Substitutions in a nanobody against a thioredoxin-like protein

The target is a thioredoxin-like fold domain-containing protein from unclassified Deltaproteobacteria, and the sequence used may be a single domain of it. The site considered here spans helices and adjoining loops, where charged and polar side chains mix with hydrophobic ones.

Target sequence: MSIEIIILTAPGCTTCGQAKATVQKVVEQGRQEFPGLSYRTVDVAESPEIGTQYGVLSTPAIIINDTLAFRGVPKEKALIKKLESLCM

Starting nanobody: QVQLQESGGGLVQPGGSLRLSCAASGTDDFDGLLGWYRQAPGKERELVASITSDGRTRYAESVEGRFTISRDNVKNTLYLQMNSLKPEDTAMYYCRDIFSNSWGQGTQVTVSS

Predicted structure:
């Protein structure tokens, strides 16, 4: 099963770097445990329909497999636990 | 910071069994996603088994049906029961706390007649 994490960002988002760093760390460290795990960043100013589709009012936000999973910077443990529920 | 110590390795004949333990020390949580890994000479370290915080398990195809991962969250200990051991299971075995990216020092398992 593949799992895609989408990090929603915006210009002027002061915490979006933290969100990206957290997701990147988890994806890199968990590659064997979560095969097919990938991530990408989407700027909502460039693609505003994605924010509307998921009901995102502020950035950062984390979409996992078509579901809004986190508002704000995710805690690392919470992100891992969400991935466990989706993959395992 | 968590410190991990593996034990229970040794020399065993083919078909034998060993039980590995991984004890966590320090004040950190040992309640997340945990795994056992092994590294044979000249090979990359590979995942053998993993266990989630709520006890769901996953195994490498080469060990499924023979190995059992388990955890005791009260004792902060991770286990690997290895049955029906084969010479190809010979490796240094490591435990890992994926949240902290912490590794133990390893315990050697040697399966030889």

All structures and outcomes here come from computed predictions, and no affinity is measured. Residues are numbered sequentially along each chain, without an antibody numbering scheme. Each step modifies the parent, the best design so far. The starting nanobody has no reliable placement on the target.

Step 1 makes the substitution F99M in the binder's CDR3 loop, and the modelled interaction is essentially unchanged. Neither the aromatic ring nor the flexible methionine gives a dependable pose, so the parent stays.

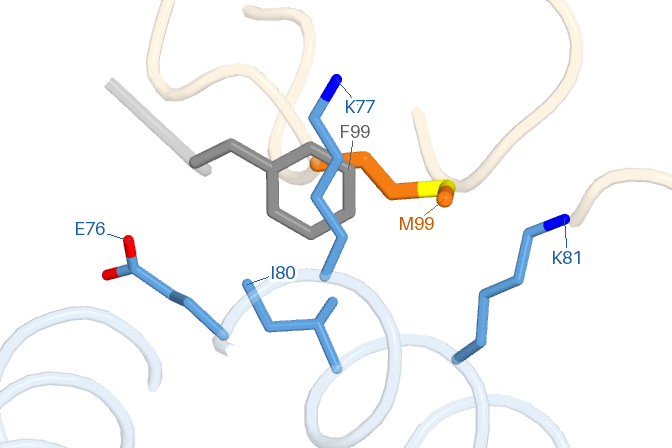
F99M is shown with the old side chain in gray, the new in orange, and target E76, K77, I80 and K81 in blue. Only one of the repeated predictions is pictured each time, with dashes for its possible hydrogen bonds; some don't hold up in repeat predictions, and the text doesn't count them.

Step 2, F99Y, brings a large predicted gain and becomes the parent. Y99 lies against target K77, I80, K81 and E84 and hydrogen-bonds to E84. Tyrosine differs from phenylalanine only by a hydroxyl, so that bond plausibly anchors the ring along this helix.

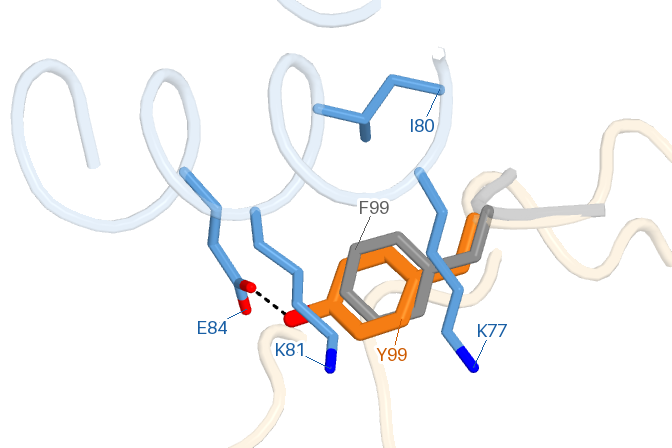
F99Y is shown beside target K77, I80, K81 and E84.

Step 3 puts L33Q in CDR1, and the modelled interaction gets much weaker. Binder L33 rests against target F34 and M88, whereas the glutamine variant has no settled pose. A polar amide probably suits this hydrophobic patch poorly.

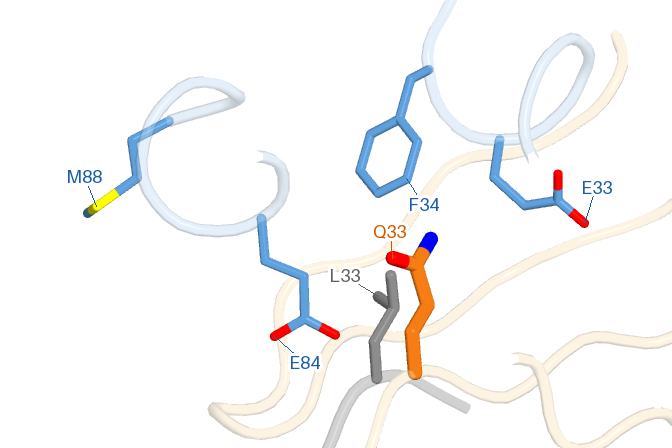
Binder L33Q appears with target E33, F34, E84 and M88.

Step 4, R58I+Y99E, gives a large predicted loss. In the parent, R58 in CDR2 only grazes target C87 and M88 while Y99 holds the helix; the variant cannot be placed reliably. Glutamate may be repelled by target E84, though either substitution could contribute.

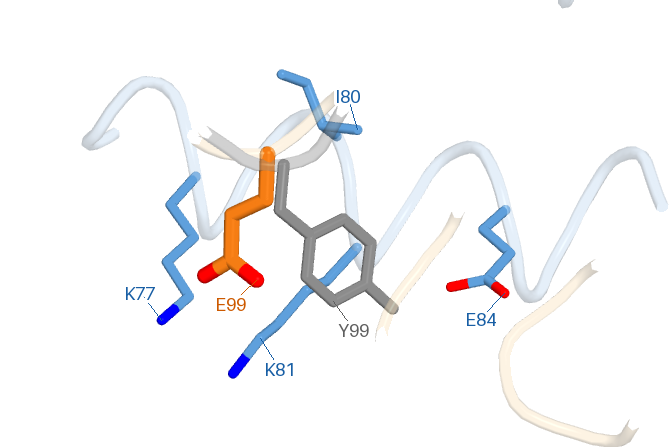
Y99E is overlaid on the parent's pose near target K77, I80, K81 and E84.

With S50L+D54S in CDR2 at step 5, the modelled interaction gets stronger, and both are carried forward. S50 just brushes target M88, whereas L50 packs against target E33, probably using its larger nonpolar surface. Position 54 has no persistent contact either way. Binder R58 gains hydrogen bonds to the backbone of target Q32 and E33, and binder L33 reaches E84, although binder L47 leaves E33.

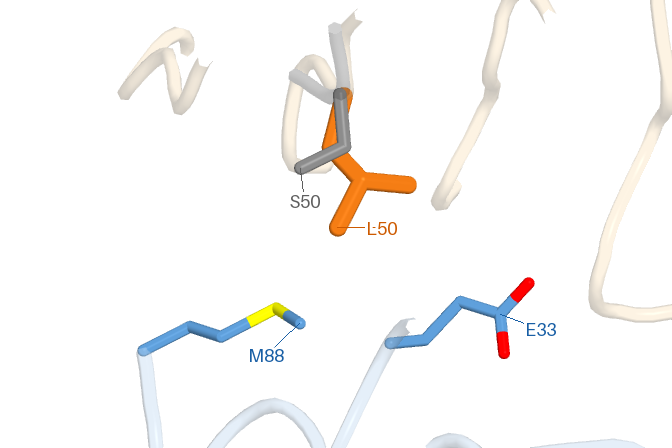
S50L is drawn with target E33 and M88.

Step 6, Y99N, produces a predicted loss. Asparagine keeps the contact with target K77 but gives up I80, K81 and E84, presumably because it is too short to span them. Changes elsewhere, including a new hydrogen bond from binder S53 to target K81, do not compensate.

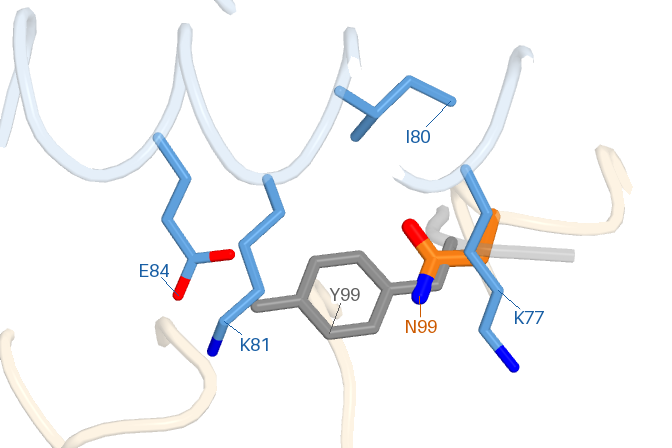
Y99N appears beside target K77, I80, K81 and E84.

In step 7, S53Y+Y99T weakens the modelled interaction. Binder S53 hydrogen-bonds to target E84, which Y53 hardly reaches, and T99 retains only target K77 and K81. Both positions thus let go of E84, a likely cost that a new salt bridge from binder D31 to K81 does not repay.

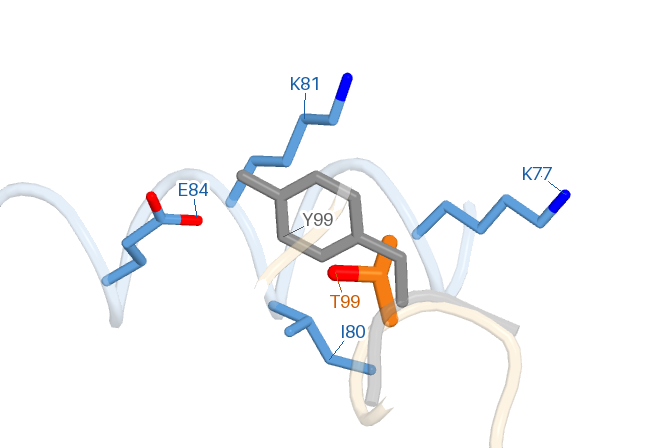
Y99T is shown against target K77, I80, K81 and E84.

Step 8 combines R96Y+Y99M in CDR3, for a large predicted loss. The pair removes both the charge that bridges to target E33 and the hydroxyl suited to target E84, and no trustworthy pose remains. Their separate effects are unknown.

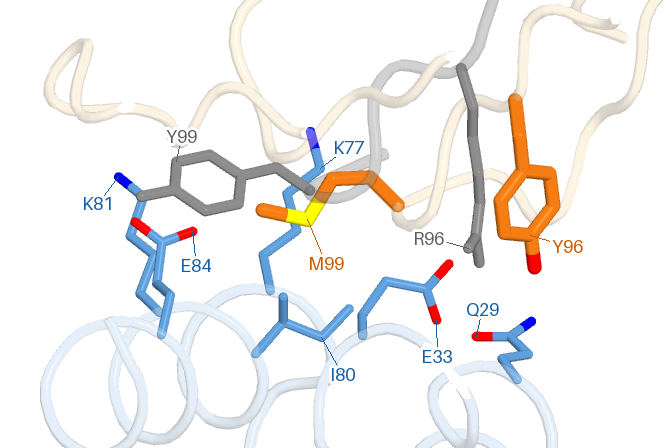
R96Y+Y99M is drawn with target Q29, E33, K77, I80, K81 and E84.

After L33N+R58Y in step 9, the modelled interaction is much weaker. The parent's L33 contacts target E84 and M88, and its R58 bonds to the backbone of target Q32 and E33 while lying against E33 and P35. The variant's placement is uncertain. A polar residue at binder position 33 echoes step 3, but losing the arginine may matter too.

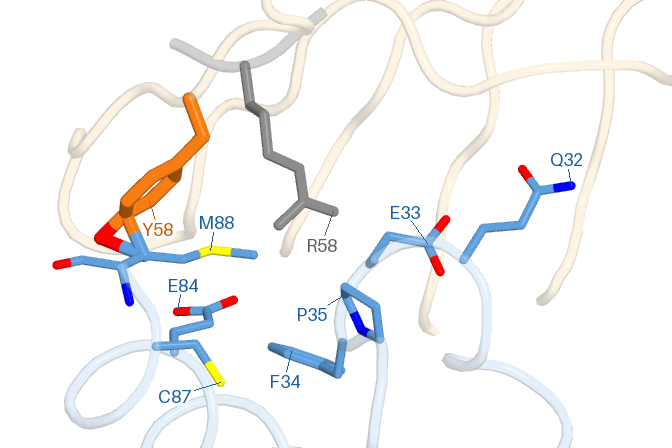
R58Y appears among target residues including Q32, E33, P35 and M88.

Step 10, S53R+Y99Q, comes out as a predicted loss. R53 trades the serine's hydrogen bonds to target E84 for a probably repulsive position near target K81. Of the tyrosine's partners, Q99 keeps only I80. New packing of binder L33 on target F34 and binder N101 on target Q29 falls short of offsetting this.

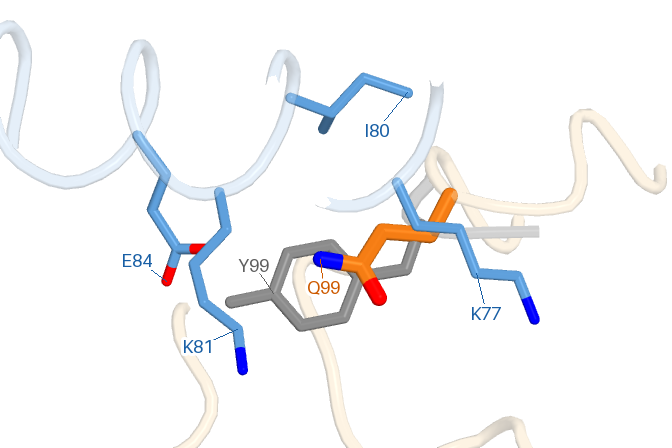
Y99Q is shown with target K77, I80, K81 and E84.

Step 11 introduces I98L in CDR3, a predicted gain that passes into the parent. Isoleucine only skims target E33 and I80, while leucine settles against E33, and binder L47 regains its contact there. The two side chains are isomers, so the benefit probably comes from where the chain branches.

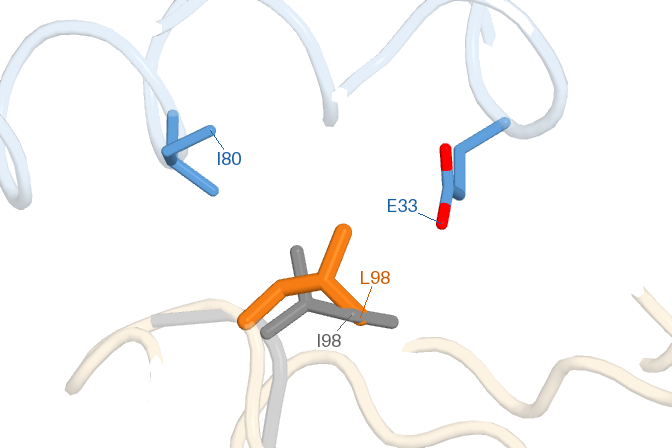
I98L is drawn beside target E33 and I80.

At step 12, L98F makes the modelled interaction much weaker. Where leucine meets only target E33, phenylalanine also reaches Q29, G30, F34 and I80. However, binder Y99 stops packing on K81 and E84, and binder N101 loses its hydrogen bond to Q29. The bulky ring seems to gain its contacts at the expense of more valuable ones nearby.

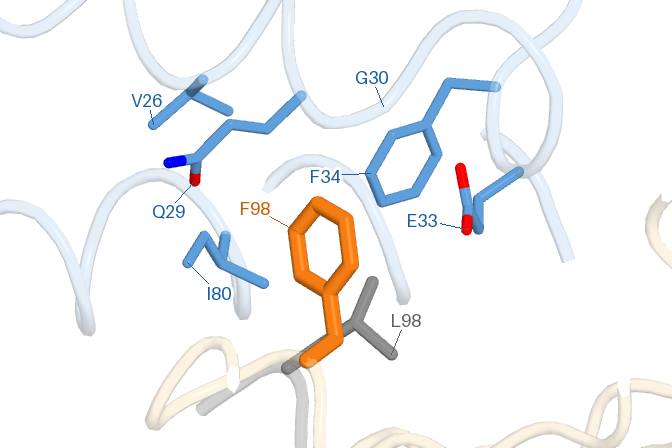
L98F appears with target V26, Q29, G30, E33, F34 and I80.

Step 13, L33R+L50Y, brings a large predicted loss. Both parent leucines touch target M88, with L33 also on target E84 and L50 on target E33, and the variant finds no dependable pose. Added charge, added bulk or both may spoil the fit around the methionine.

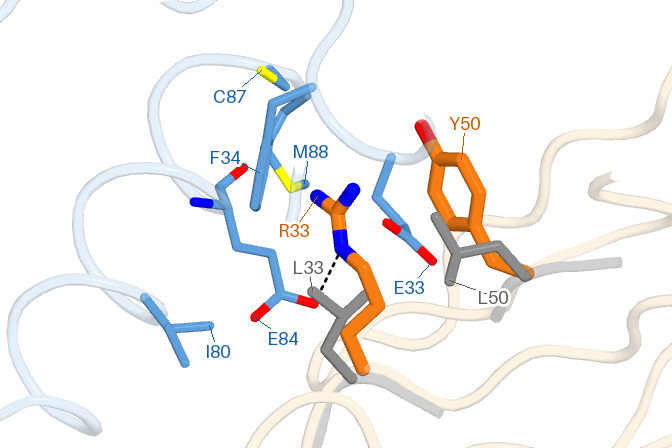
L33R+L50Y is shown with target E33, F34, I80, E84, C87 and M88.

With R58L+L98E in step 14, the modelled interaction weakens sharply. Leucine cannot reproduce the arginine's hydrogen bonds to the backbone of target Q32 and E33, and glutamate puts a negative charge where L98 touches the acidic E33. Either could be responsible, and there is no reliable pose to consult.

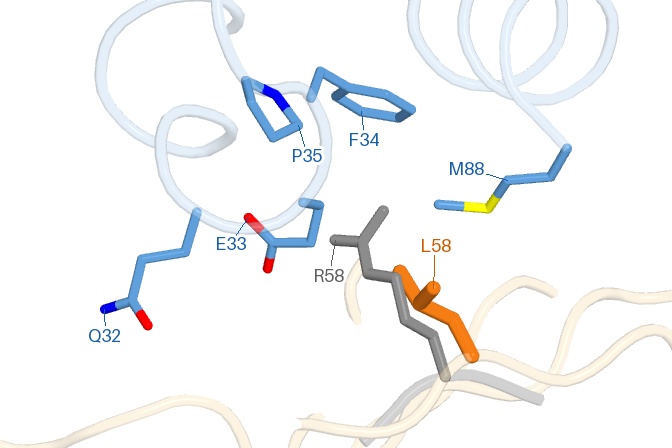
R58L is drawn near target Q32, E33, F34, P35 and M88.

Step 15 pairs R56I+R96T, and the predicted loss is large. In the parent, R56 in CDR2 bonds to the backbone of target M88, while R96 bonds to the backbone of target Q29 and forms a salt bridge with E33. The shorter, uncharged replacements leave the pose unresolved, and neither can be blamed alone.

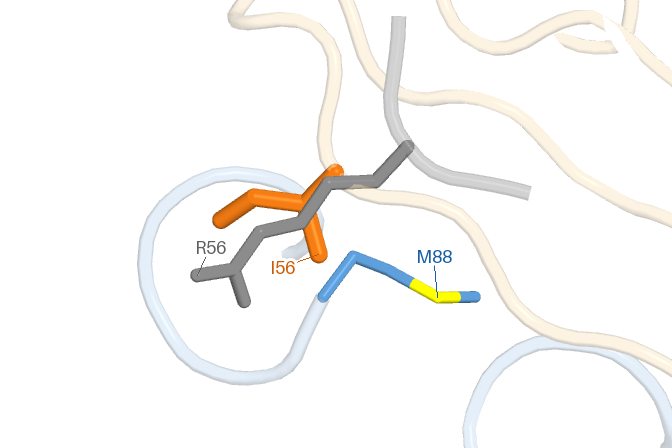
R56I appears next to target M88.

Step 16, L50S, makes the modelled interaction weaker. Leucine packs against target E33 and M88, while serine holds no lasting contact, and binder Y37 and R58 also stop packing on E33. Because S54 stays in place, this reversal shows that L50 contributes in its own right.

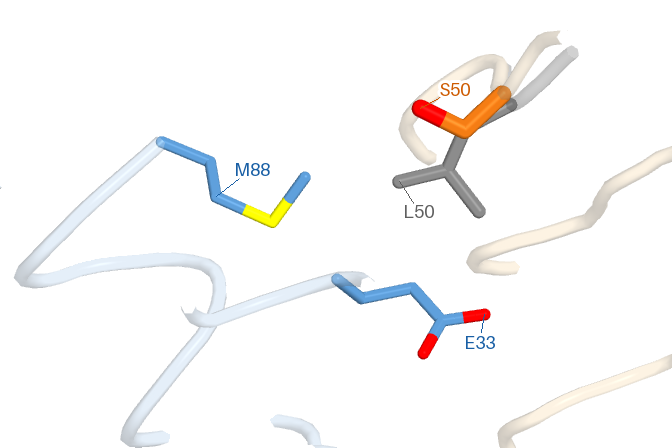
L50S is shown with target E33 and M88.

Step 17, T52S+R96K, yields a predicted gain, and the pair enters the parent. In CDR2, S52 keeps the threonine's contact with target M88 and adds E84. K96 has no persistent contact, giving up the arginine's bonds to target Q29 and E33. Binder R58 also loses its packing on E33, and binder N101 its bond to Q29. The contacts do not readily explain the gain, but the salt bridge appears dispensable here.

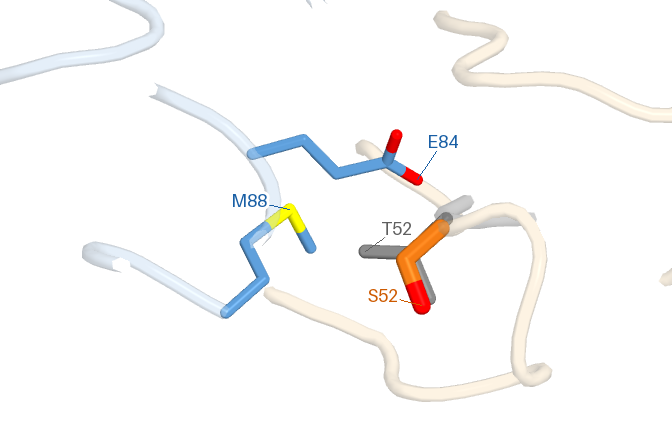
T52S is drawn beside target E84 and M88.

In step 18, T57S+Y99N leaves the modelled interaction much weaker. Position 57 in CDR2 grazes target M88 before and after. N99 merely brushes target K77 and I80, losing K81 and E84, and binder R58 loses its bond to the backbone of target Q32. Step 6 points to the missing tyrosine, although T57S may add to the cost.

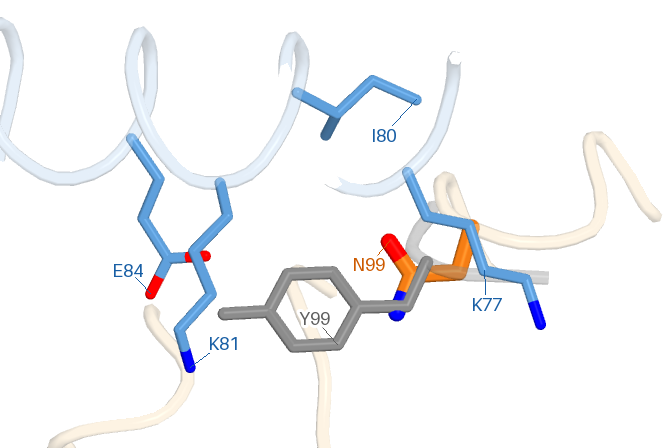
Y99N is drawn with target K77, I80, K81 and E84.

The best design is the one from step 17, carrying S50L+T52S+D54S+R96K+I98L+F99Y. It shows a large predicted gain over the start and has a confidently modelled interface.

Final nanobody: QVQLQESGGGLVQPGGSLRLSCAASGTDDFDGLLGWYRQAPGKERELVALISSSGRTRYAESVEGRFTISRDNVKNTLYLQMNSLKPEDTAMYYCKDLYSNSWGQGTQVTVSS

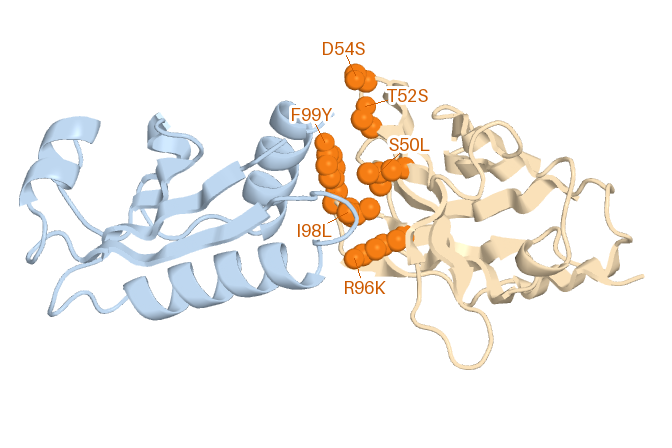
The whole final complex has the target in pale blue and the binder in pale orange, with side chains that differ from the start as orange spheres.

Against this target, the predictions favor a tyrosine at binder position 99, lying along target K77, I80 and K81 and hydrogen-bonding to E84. They also favor leucines at binder positions 33, 50 and 98, which together cover target E33, F34 and M88. The best design has small serines at 52 and 53 beside target E84, and arginines at 56 and 58 bonding to the target backbone, although these positions are only ever changed in pairs. The binder's framework residues Y37, R45 and L47, never varied, complete the interface at target Q32 and E33.

The predictions disfavor replacing Y99, putting a polar side chain at binder position 33, shrinking L50 to serine or enlarging L98 to phenylalanine. With less certainty, they also argue against a positive charge close to target K81, or a negative one close to target E33 or E84.